The target is a Sen15 domain-containing protein from leotiomyceta fungi; Sen15 is a subunit of the tRNA-splicing endonuclease. Its site combines an exposed strand edge with neighboring hydrophobic helices and loops.

Target sequence: MARTLATNELPPVSATQEIIEKSKDSIEKSPHPAYLHHLATQIQHNLQYQHSWSALTVHTHSPLTSVALPRPMISGLPPKRAYIHPDEQVAVIKEEHDTGKKIEQIPEREWVLPTHIKETFTLSSFAKVFNAIGVVPPGESSQDEYDEDDEKPVGHQWQGENRQKRLLLATLDEDSTVTYYIMHDGIVKPRQN

Starting minibinder: MTFDEIVEKLEARGFEEVSSSPNLSVFRDSDGNEVILMYDDDDDDAIFIQLLDSSMRPVFDLN

The predicted pose of the binder on its target:
């Protein structure tokens, strides 16, 4: 097992402690307790260094409403597309066949909800989170520069603001392992439009 | 997709329910892939939660 143990001394803890100390000013102004910020920082570090995400931002307030989020959340850009709708994949394959050209799968910004494995969540907990965020994390506007439905790229109807609202659930275990799940809003609600 | 349609697709792909409680069902296949459905029995509301692999991509596609 090539697992590096953080417990032989405090070197791994000291790197984490440096990050915590540099973030003290933002924690003091935050509506959230420090342990949730430490959790978000650990997940942010994992996304950056283990999964090569870029454009990582920790949010304490909703970009939609400016009201405090239920807990700190992360937005960022994965290096490869994290999810492609099955119907989109079919449409892309057909277009590649019809044109003879490859269609590049452009990664999209994703929301991440940091959690700890020992926490208990309910549907109401997740509903509050989904109600506090938009479909796409802030950064890029919706693109309609071509303006015409006929000019839109294949797959557009499943991308950007047209996608089903979703997030990545990040679960930190006591051994510092992070497990990621994808979670869609409203996929099985009694009525969907 | 409805809850029943999701369960049908999971079973068709070799997933079996391995745990059930009032608000949560866990499905696993023989390869150890895991799907979690979190729901309220009274309202049929559910959230589909899918384990991602180490490259951060879904390990299967429901469609």
């Amino acid at each position: 097992m090539a697992r590096t143990l953080a417990t032989n001394e405090l070197p791994p803890v000291s790197a984490t402690q440096e990050i915590i100390e540099k973030s003290k000013d933002s924690i003091e102004k935050s509506p959230h307790p420090a342990y949730l910020h430490h959790l978000a920082t650990q997940i942010q570090h994992n996304l950056q260094y283990q999964h090569s995400w870029s454009a990582l931002t920790v949010h304490t307030h909703s970009p939609l409403t400016s009201v405090a989020l239920p807990r700190p959340m992360i937005s960022g850009l994965p290096p490869k597309r994290a999810y492609i709708h099955p119907d989109e994949q079919v449409a892309v394959i057909k277009e590649e066949h019809d044109t003879g050209k490859k269609i590049e799968q452009i990664p999209e910004r994703e929301w991440v909800l940091p959690t700890h494995i020992k926490e208990t969540f309910t549907l109401s907990s997740f509903a509050k989170v989904f109600n506090a965020i938009g479909v796409v994390p802030p950064g890029e506007s919706s693109q309609d520069e071509y303006d015409e439905d006929d000019e839109k790229p294949v797959g557009h109807q499943w991308q950007g603001e047209n996608r089903q609202k979703r997030l990545l659930l990040a679960t930190l275990d006591e051994d510092s392992t992070v497990t990621y799940y994808i979670m869609h809003d409203g996929i099985v609600k009694p009525r969907q439009n | 997709m409805t809850f029943d349609e999701i369960v049908e697709k999971l079973e068709a792909r070799g997933f079996e329910e391995v745990s059930s409680s009032p608000n949560l069902s866990v499905f696993r296949d023989s390869d150890g892939n895991e799907v979690i459905l979190m729901y309220d029995d009274d309202d049929d509301d559910a959230i589909f939660i899918q384990l991602l692999d180490s490259s951060m991509r879904p390990v299967f596609d429901l469609n």

The binder's fourth strand pairs with the target's strand through backbone hydrogen bonds, from Gln50 to target Ile182 and from Leu52 to target Tyr180. All structures and effects here come from calculation, with no experimental measurement. Every mutation is in the binder.

## Candidate 1

What do Phe3→Trp, Tyr39→Leu and Met56→Thr do to the starting design?

Prediction: The modelled interaction gets weaker, and the binder cannot be placed reliably. Phe3 and Tyr39 only graze the target, whereas Met56 rests against target His51, Trp53 and Tyr180. Threonine may be too short for that aromatic cluster, though its effect is not isolated.

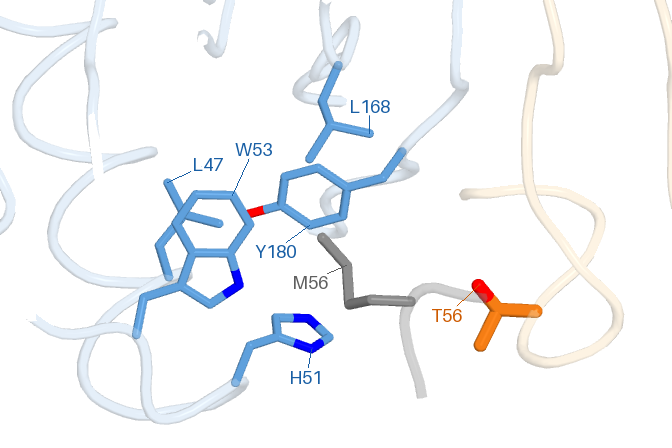
Met56→Thr, overlaid on the earlier pose near target His51, Trp53 and Tyr180, with the old side chain gray, the new orange and the target blue. In every panel, a dashed line is a polar contact in that particular model; the description keeps to bonds found in a majority of the models.

## Candidate 2

How do Ile36→Glu, Asp43→Glu and Leu52→Lys fare?

Prediction: They are expected to hurt, leaving no dependable pose. Asp43 is peripheral, but Ile36 covers target Tyr181, and Leu52 touches target Tyr180, Tyr181 and Ile182. Putting charges into these hydrophobic contacts is probably costly. The starting design remains the current lead.

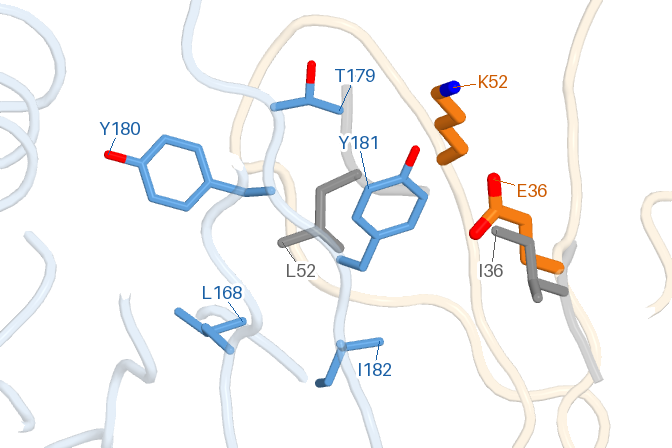
Leu52→Lys and Ile36→Glu, overlaid on the earlier pose near target Tyr180, Tyr181 and Ile182.

## Candidate 3

What follows from Ala46→Lys with Phe48→Leu?

Prediction: This is a far better predicted binder and becomes the current lead. Residue 46 moves its contact from target Val188 to Ile187, plausibly using lysine's hydrocarbon stem, while residue 48 still only brushes the target strand. Binder Glu34 gains a hydrogen bond to target Tyr181, and binder Asn63 reaches target Arg191, though binder Ile6 leaves target Val188. Neither mutation can be credited alone.

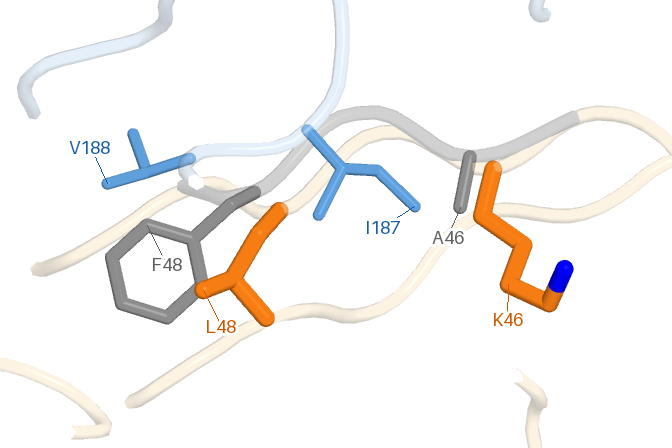
Ala46→Lys and Phe48→Leu beside target Ile187 and Val188.

## Candidate 4

What is the effect of Ile49→Leu and Leu51→Lys?

Prediction: The pair is expected to enhance affinity and is carried forward. Leu49 keeps target Tyr181 and Met183 and adds Leu169. Lys51 keeps target Tyr181 and adds Thr179, perhaps because its long stem can lie along the strand with the charge exposed. Binder Leu52 also reaches target Leu168, and binder Asp61 hydrogen-bonds to target Tyr83.

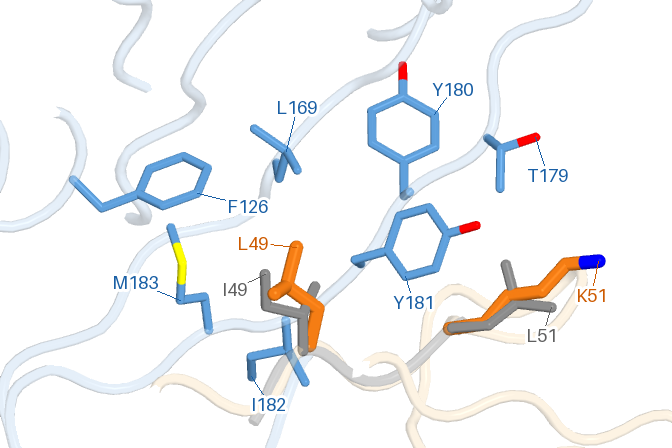
Ile49→Leu and Leu51→Lys with target Leu169, Thr179, Tyr181 and Met183.

## Candidate 5

Do Tyr39→Phe and Asp45→Glu change anything?

Prediction: Modelled binding is about the same, so the current lead stays. Both positions skim target Leu123 before and after, and residue 45 loses a faint contact with target Lys189. Dropping a hydroxyl and lengthening an acid apparently matter little at this rim.

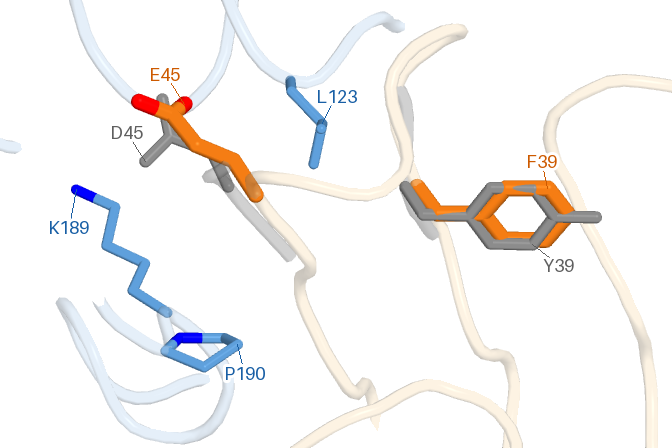
Asp45→Glu and Tyr39→Phe near target Leu123 and Lys189.

## Candidate 6

What about Tyr39→Leu, Gln50→Val and Met56→Gly?

Prediction: The calculation strongly disfavors them and yields no trustworthy pose. Glycine has no side chain to offer target His51, Trp53 and Tyr180, a likely source of trouble. Valine could still make Gln50's backbone bond in principle, but the three effects cannot be separated.

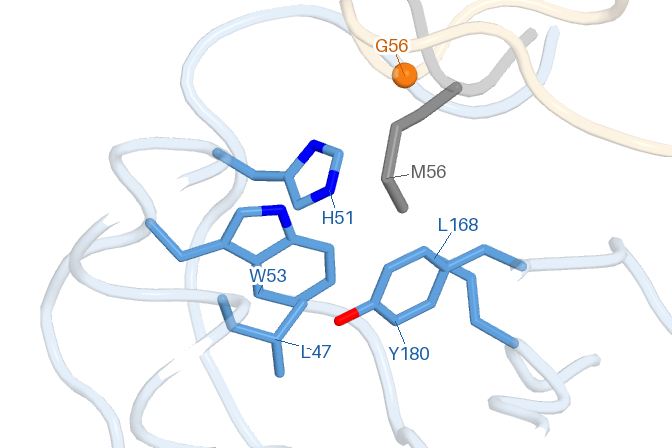
Met56→Gly beside target His51, Trp53 and Tyr180.

## Candidate 7

How does the design respond to Ile6→Tyr and Leu49→Trp?

Prediction: The modelled interaction gets much weaker. Trp49 retains leucine's partners and adds target Phe126, while residue 6 shifts from target Val188 to Ile187. Binder Asp61, however, loses target Tyr83 and Pro86. The larger rings may displace the binder, so added contacts need not mean a better fit.

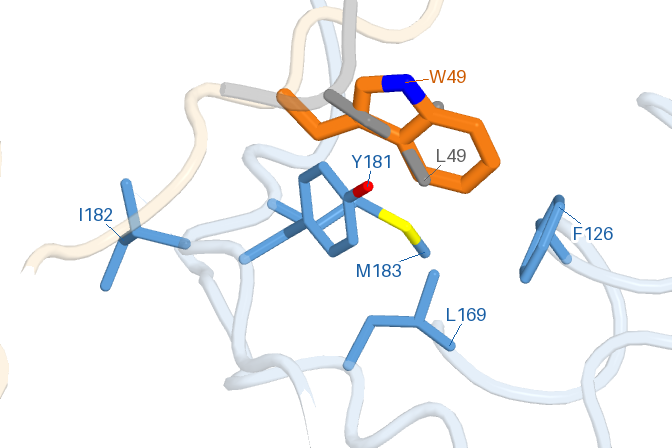
Leu49→Trp among target Phe126, Leu169, Tyr181 and Met183.

## Candidate 8

What happens with Ser54→Glu and Met56→Val?

Prediction: They are expected to reduce affinity sharply. Residue 54 loses its light touch on target His51. Val56 gives up target His51, Trp53 and Tyr180 and merely grazes Ala82 and Tyr83. As with threonine and glycine, the likely shortcoming is reach, which hydrophobicity alone would not replace.

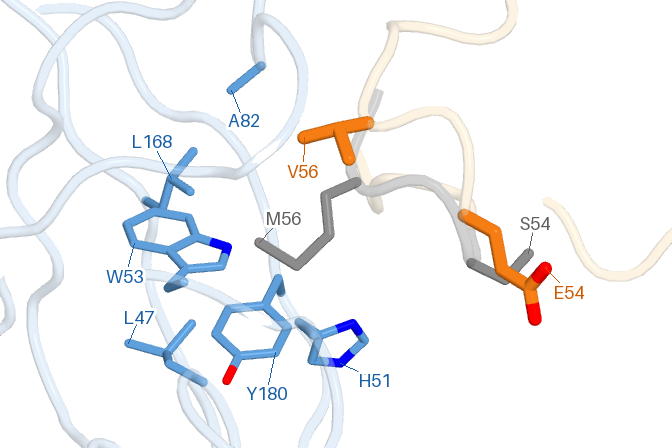
Met56→Val and Ser54→Glu near target His51, Trp53, Ala82 and Tyr180.

## Candidate 9

How do Tyr39→Leu and Asp45→Lys compare with the current lead?

Prediction: The result is a poorer predicted binder. Both positions still skim target Leu123, and residue 45 trades a faint contact with target Lys189 for one with Val188. A positive charge near that lysine could be unfavorable, as could losing the ring at 39, but the contacts do not settle it.

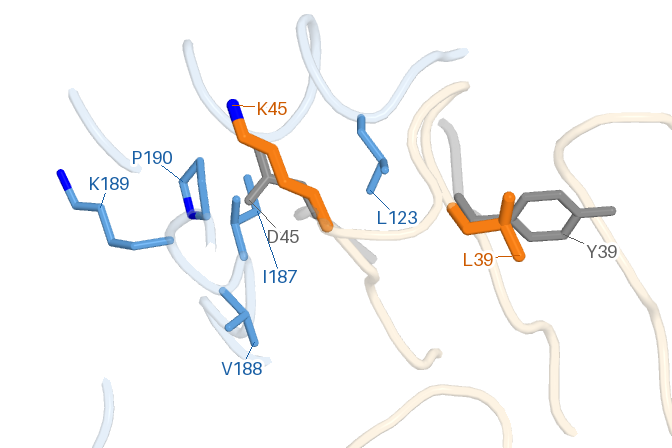
Asp45→Lys and Tyr39→Leu near target Leu123, Val188 and Lys189.

## Candidate 10

What does Asp45→Val do alone?

Prediction: It is expected to help, and it becomes part of the current lead. Where aspartate hardly meets the target, valine sits against target Ile187. Binder Met38 and Lys46 gain contact with target Leu123, although binder Asp61 loses its hydrogen bond to target Tyr83. This hydrophobic patch seems to suit a small nonpolar group better than aspartate, glutamate or lysine.

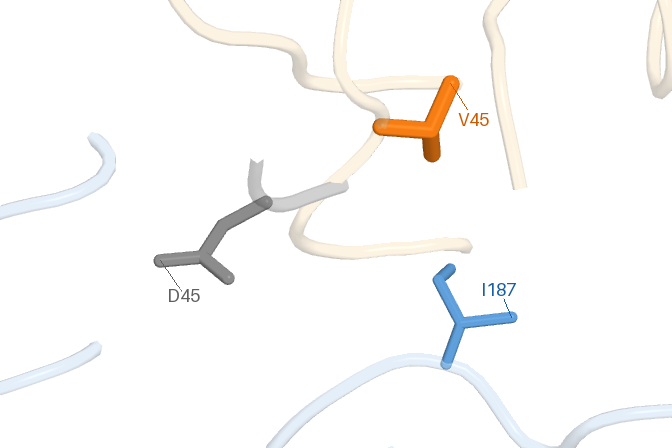
Asp45→Val beside target Ile187, with the old binder overlaid on the new pose.

## Candidate 11

Does Ser55→Asp matter?

Prediction: Expected affinity is essentially unchanged, and the mutation is not kept. Neither side chain makes lasting contact with the target, so the new charge presumably stays in solvent.

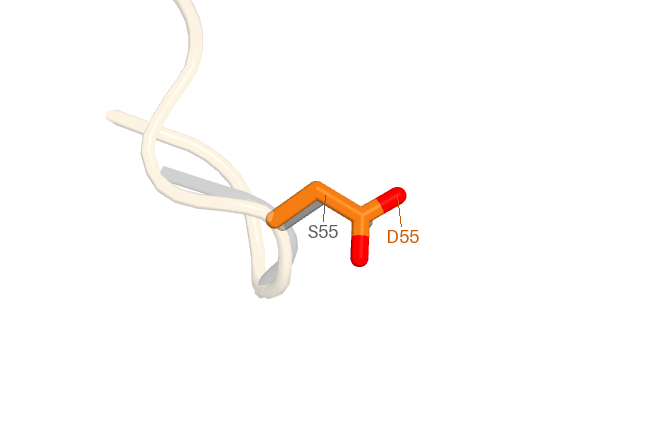
Ser55→Asp, with no target residue close enough to draw.

## Candidate 12

What comes of Ile47→Leu, Ser54→Pro and Val59→Pro?

Prediction: The modelled interaction gets stronger, making this the current lead. The contacts do not explain why. Binder Leu47 meets target Leu123, Phe126 and Met183 as isoleucine did, Pro54 only brushes target His51, and Pro59 stays clear. Binder Leu49 even loses target Leu169. Leucine may fit more comfortably, or the prolines may stiffen the loop carrying Met56.

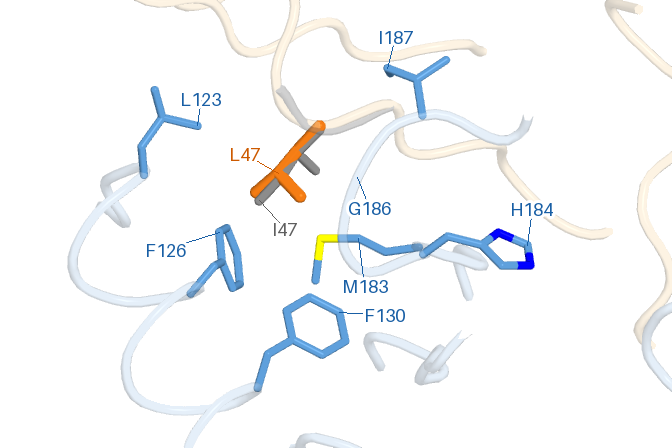
Ile47→Leu among target Leu123, Phe126 and Met183.

## Candidate 13

What is the outcome of Leu47→Tyr, Leu48→Trp and Lys51→Tyr?

Prediction: This is a much poorer predicted binder. Tyr47 adds target Phe130 and Asp185 and hydrogen-bonds to the backbone of target Ala127. Trp48 meets target His184 and Val188, pairing backbones with His184, while Tyr51 keeps lysine's partners. Binder Met38 loses target Thr122. The mostly added contacts do not account for the decline; crowding or a partly buried hydroxyl might.

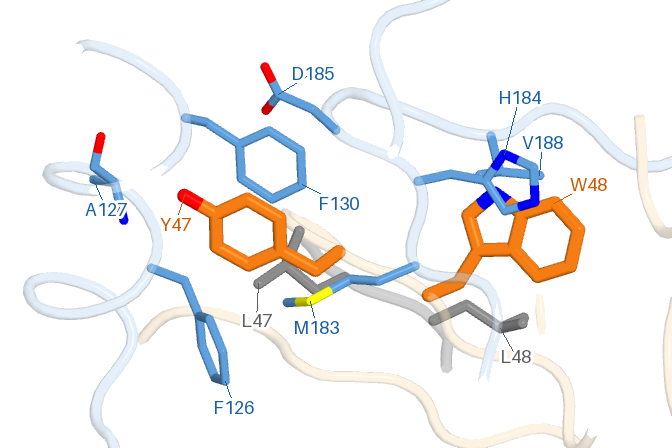
Leu47→Tyr and Leu48→Trp near target Ala127, Phe130, His184 and Val188.

## Candidate 14

How are Lys46→Phe and Leu49→Tyr received?

Prediction: They are heavily disfavored by the calculation. Lys46 lies against target Leu123, whereas phenylalanine only grazes it and Ile187. Tyr49 keeps target Tyr181 and Met183 and regains Leu169. Together with the tryptophan variant, this suggests that position 49 has little room for a ring, although neither was tried alone.

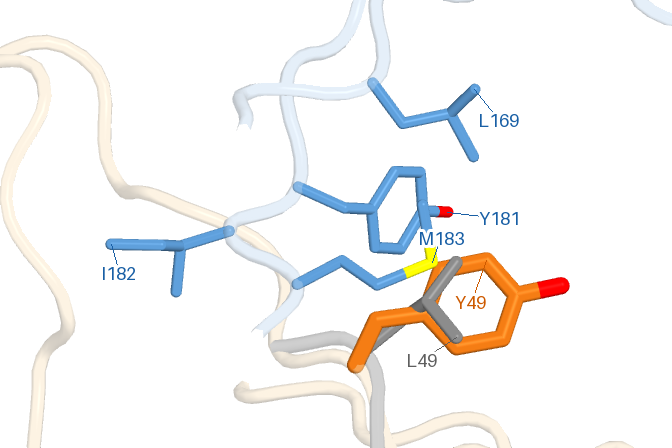
Leu49→Tyr among target Leu169, Tyr181 and Met183.

## Candidate 15

What results from Glu34→Phe, Leu48→Met and Leu49→Ile?

Prediction: The set is expected to hurt considerably and is not kept. Phe34 loses both glutamate's hydrogen bond and its packing with target Tyr181, and binder Ile36 also comes away from that ring. Ile49 keeps leucine's partners. Met48 gains target Val188 and a backbone bond to target His184, but these apparently cannot offset the losses around the tyrosine.

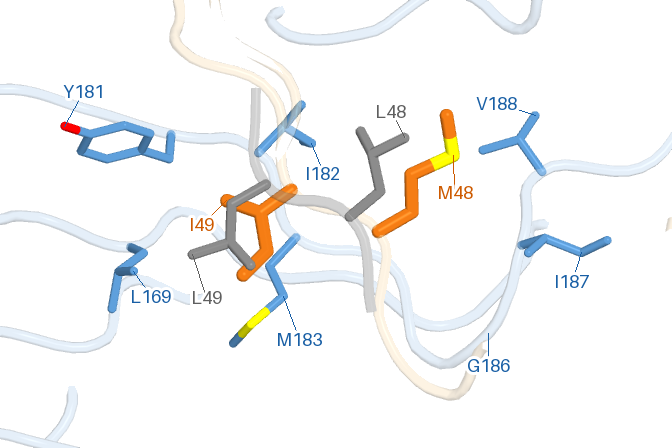
Leu48→Met and Leu49→Ile near target Tyr181, Met183 and Val188.

## What the target wants

Candidate 12 is the best design overall, a far better predicted binder than the start, with a confidently modelled interface. It carries Asp45→Val, Ala46→Lys, Ile47→Leu, Phe48→Leu, Ile49→Leu, Leu51→Lys, Ser54→Pro and Val59→Pro.

Final sequence: MTFDEIVEKLEARGFEEVSSSPNLSVFRDSDGNEVILMYDDDDDVKLLLQKLDPSMRPPFDLN

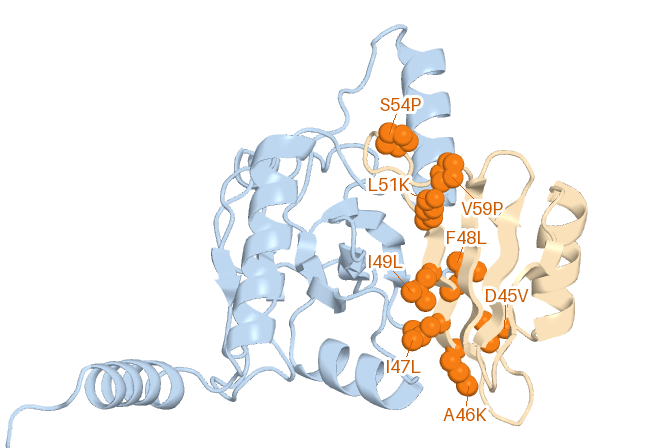
The final complex, with the target pale blue, the binder pale orange and side chains that differ from the start as orange spheres.

The predictions favor a binder strand paired through residues 50 and 52 with target Ile182 and Tyr180, surrounded by mainly aliphatic side chains. Binder Met38 and Leu47 cover target Leu123 and Phe126, while Leu49 lies over target Tyr181 and Met183. Target Tyr181 is also enclosed by binder Ile36, Lys51 and Leu52 and hydrogen-bonded by Glu34. On the flanks, the calculations favor a long methionine at 56 for target His51, Trp53 and Tyr180, a small nonpolar residue at 45 for target Ile187, and lysine's flexible stem at 46.

They disfavor designs with short side chains at 56, charges at 36 and 52, aromatic rings at 46 to 49, or no hydrogen-bonding partner at 34. Most of these mutations come in combinations, so each individual penalty is an inference.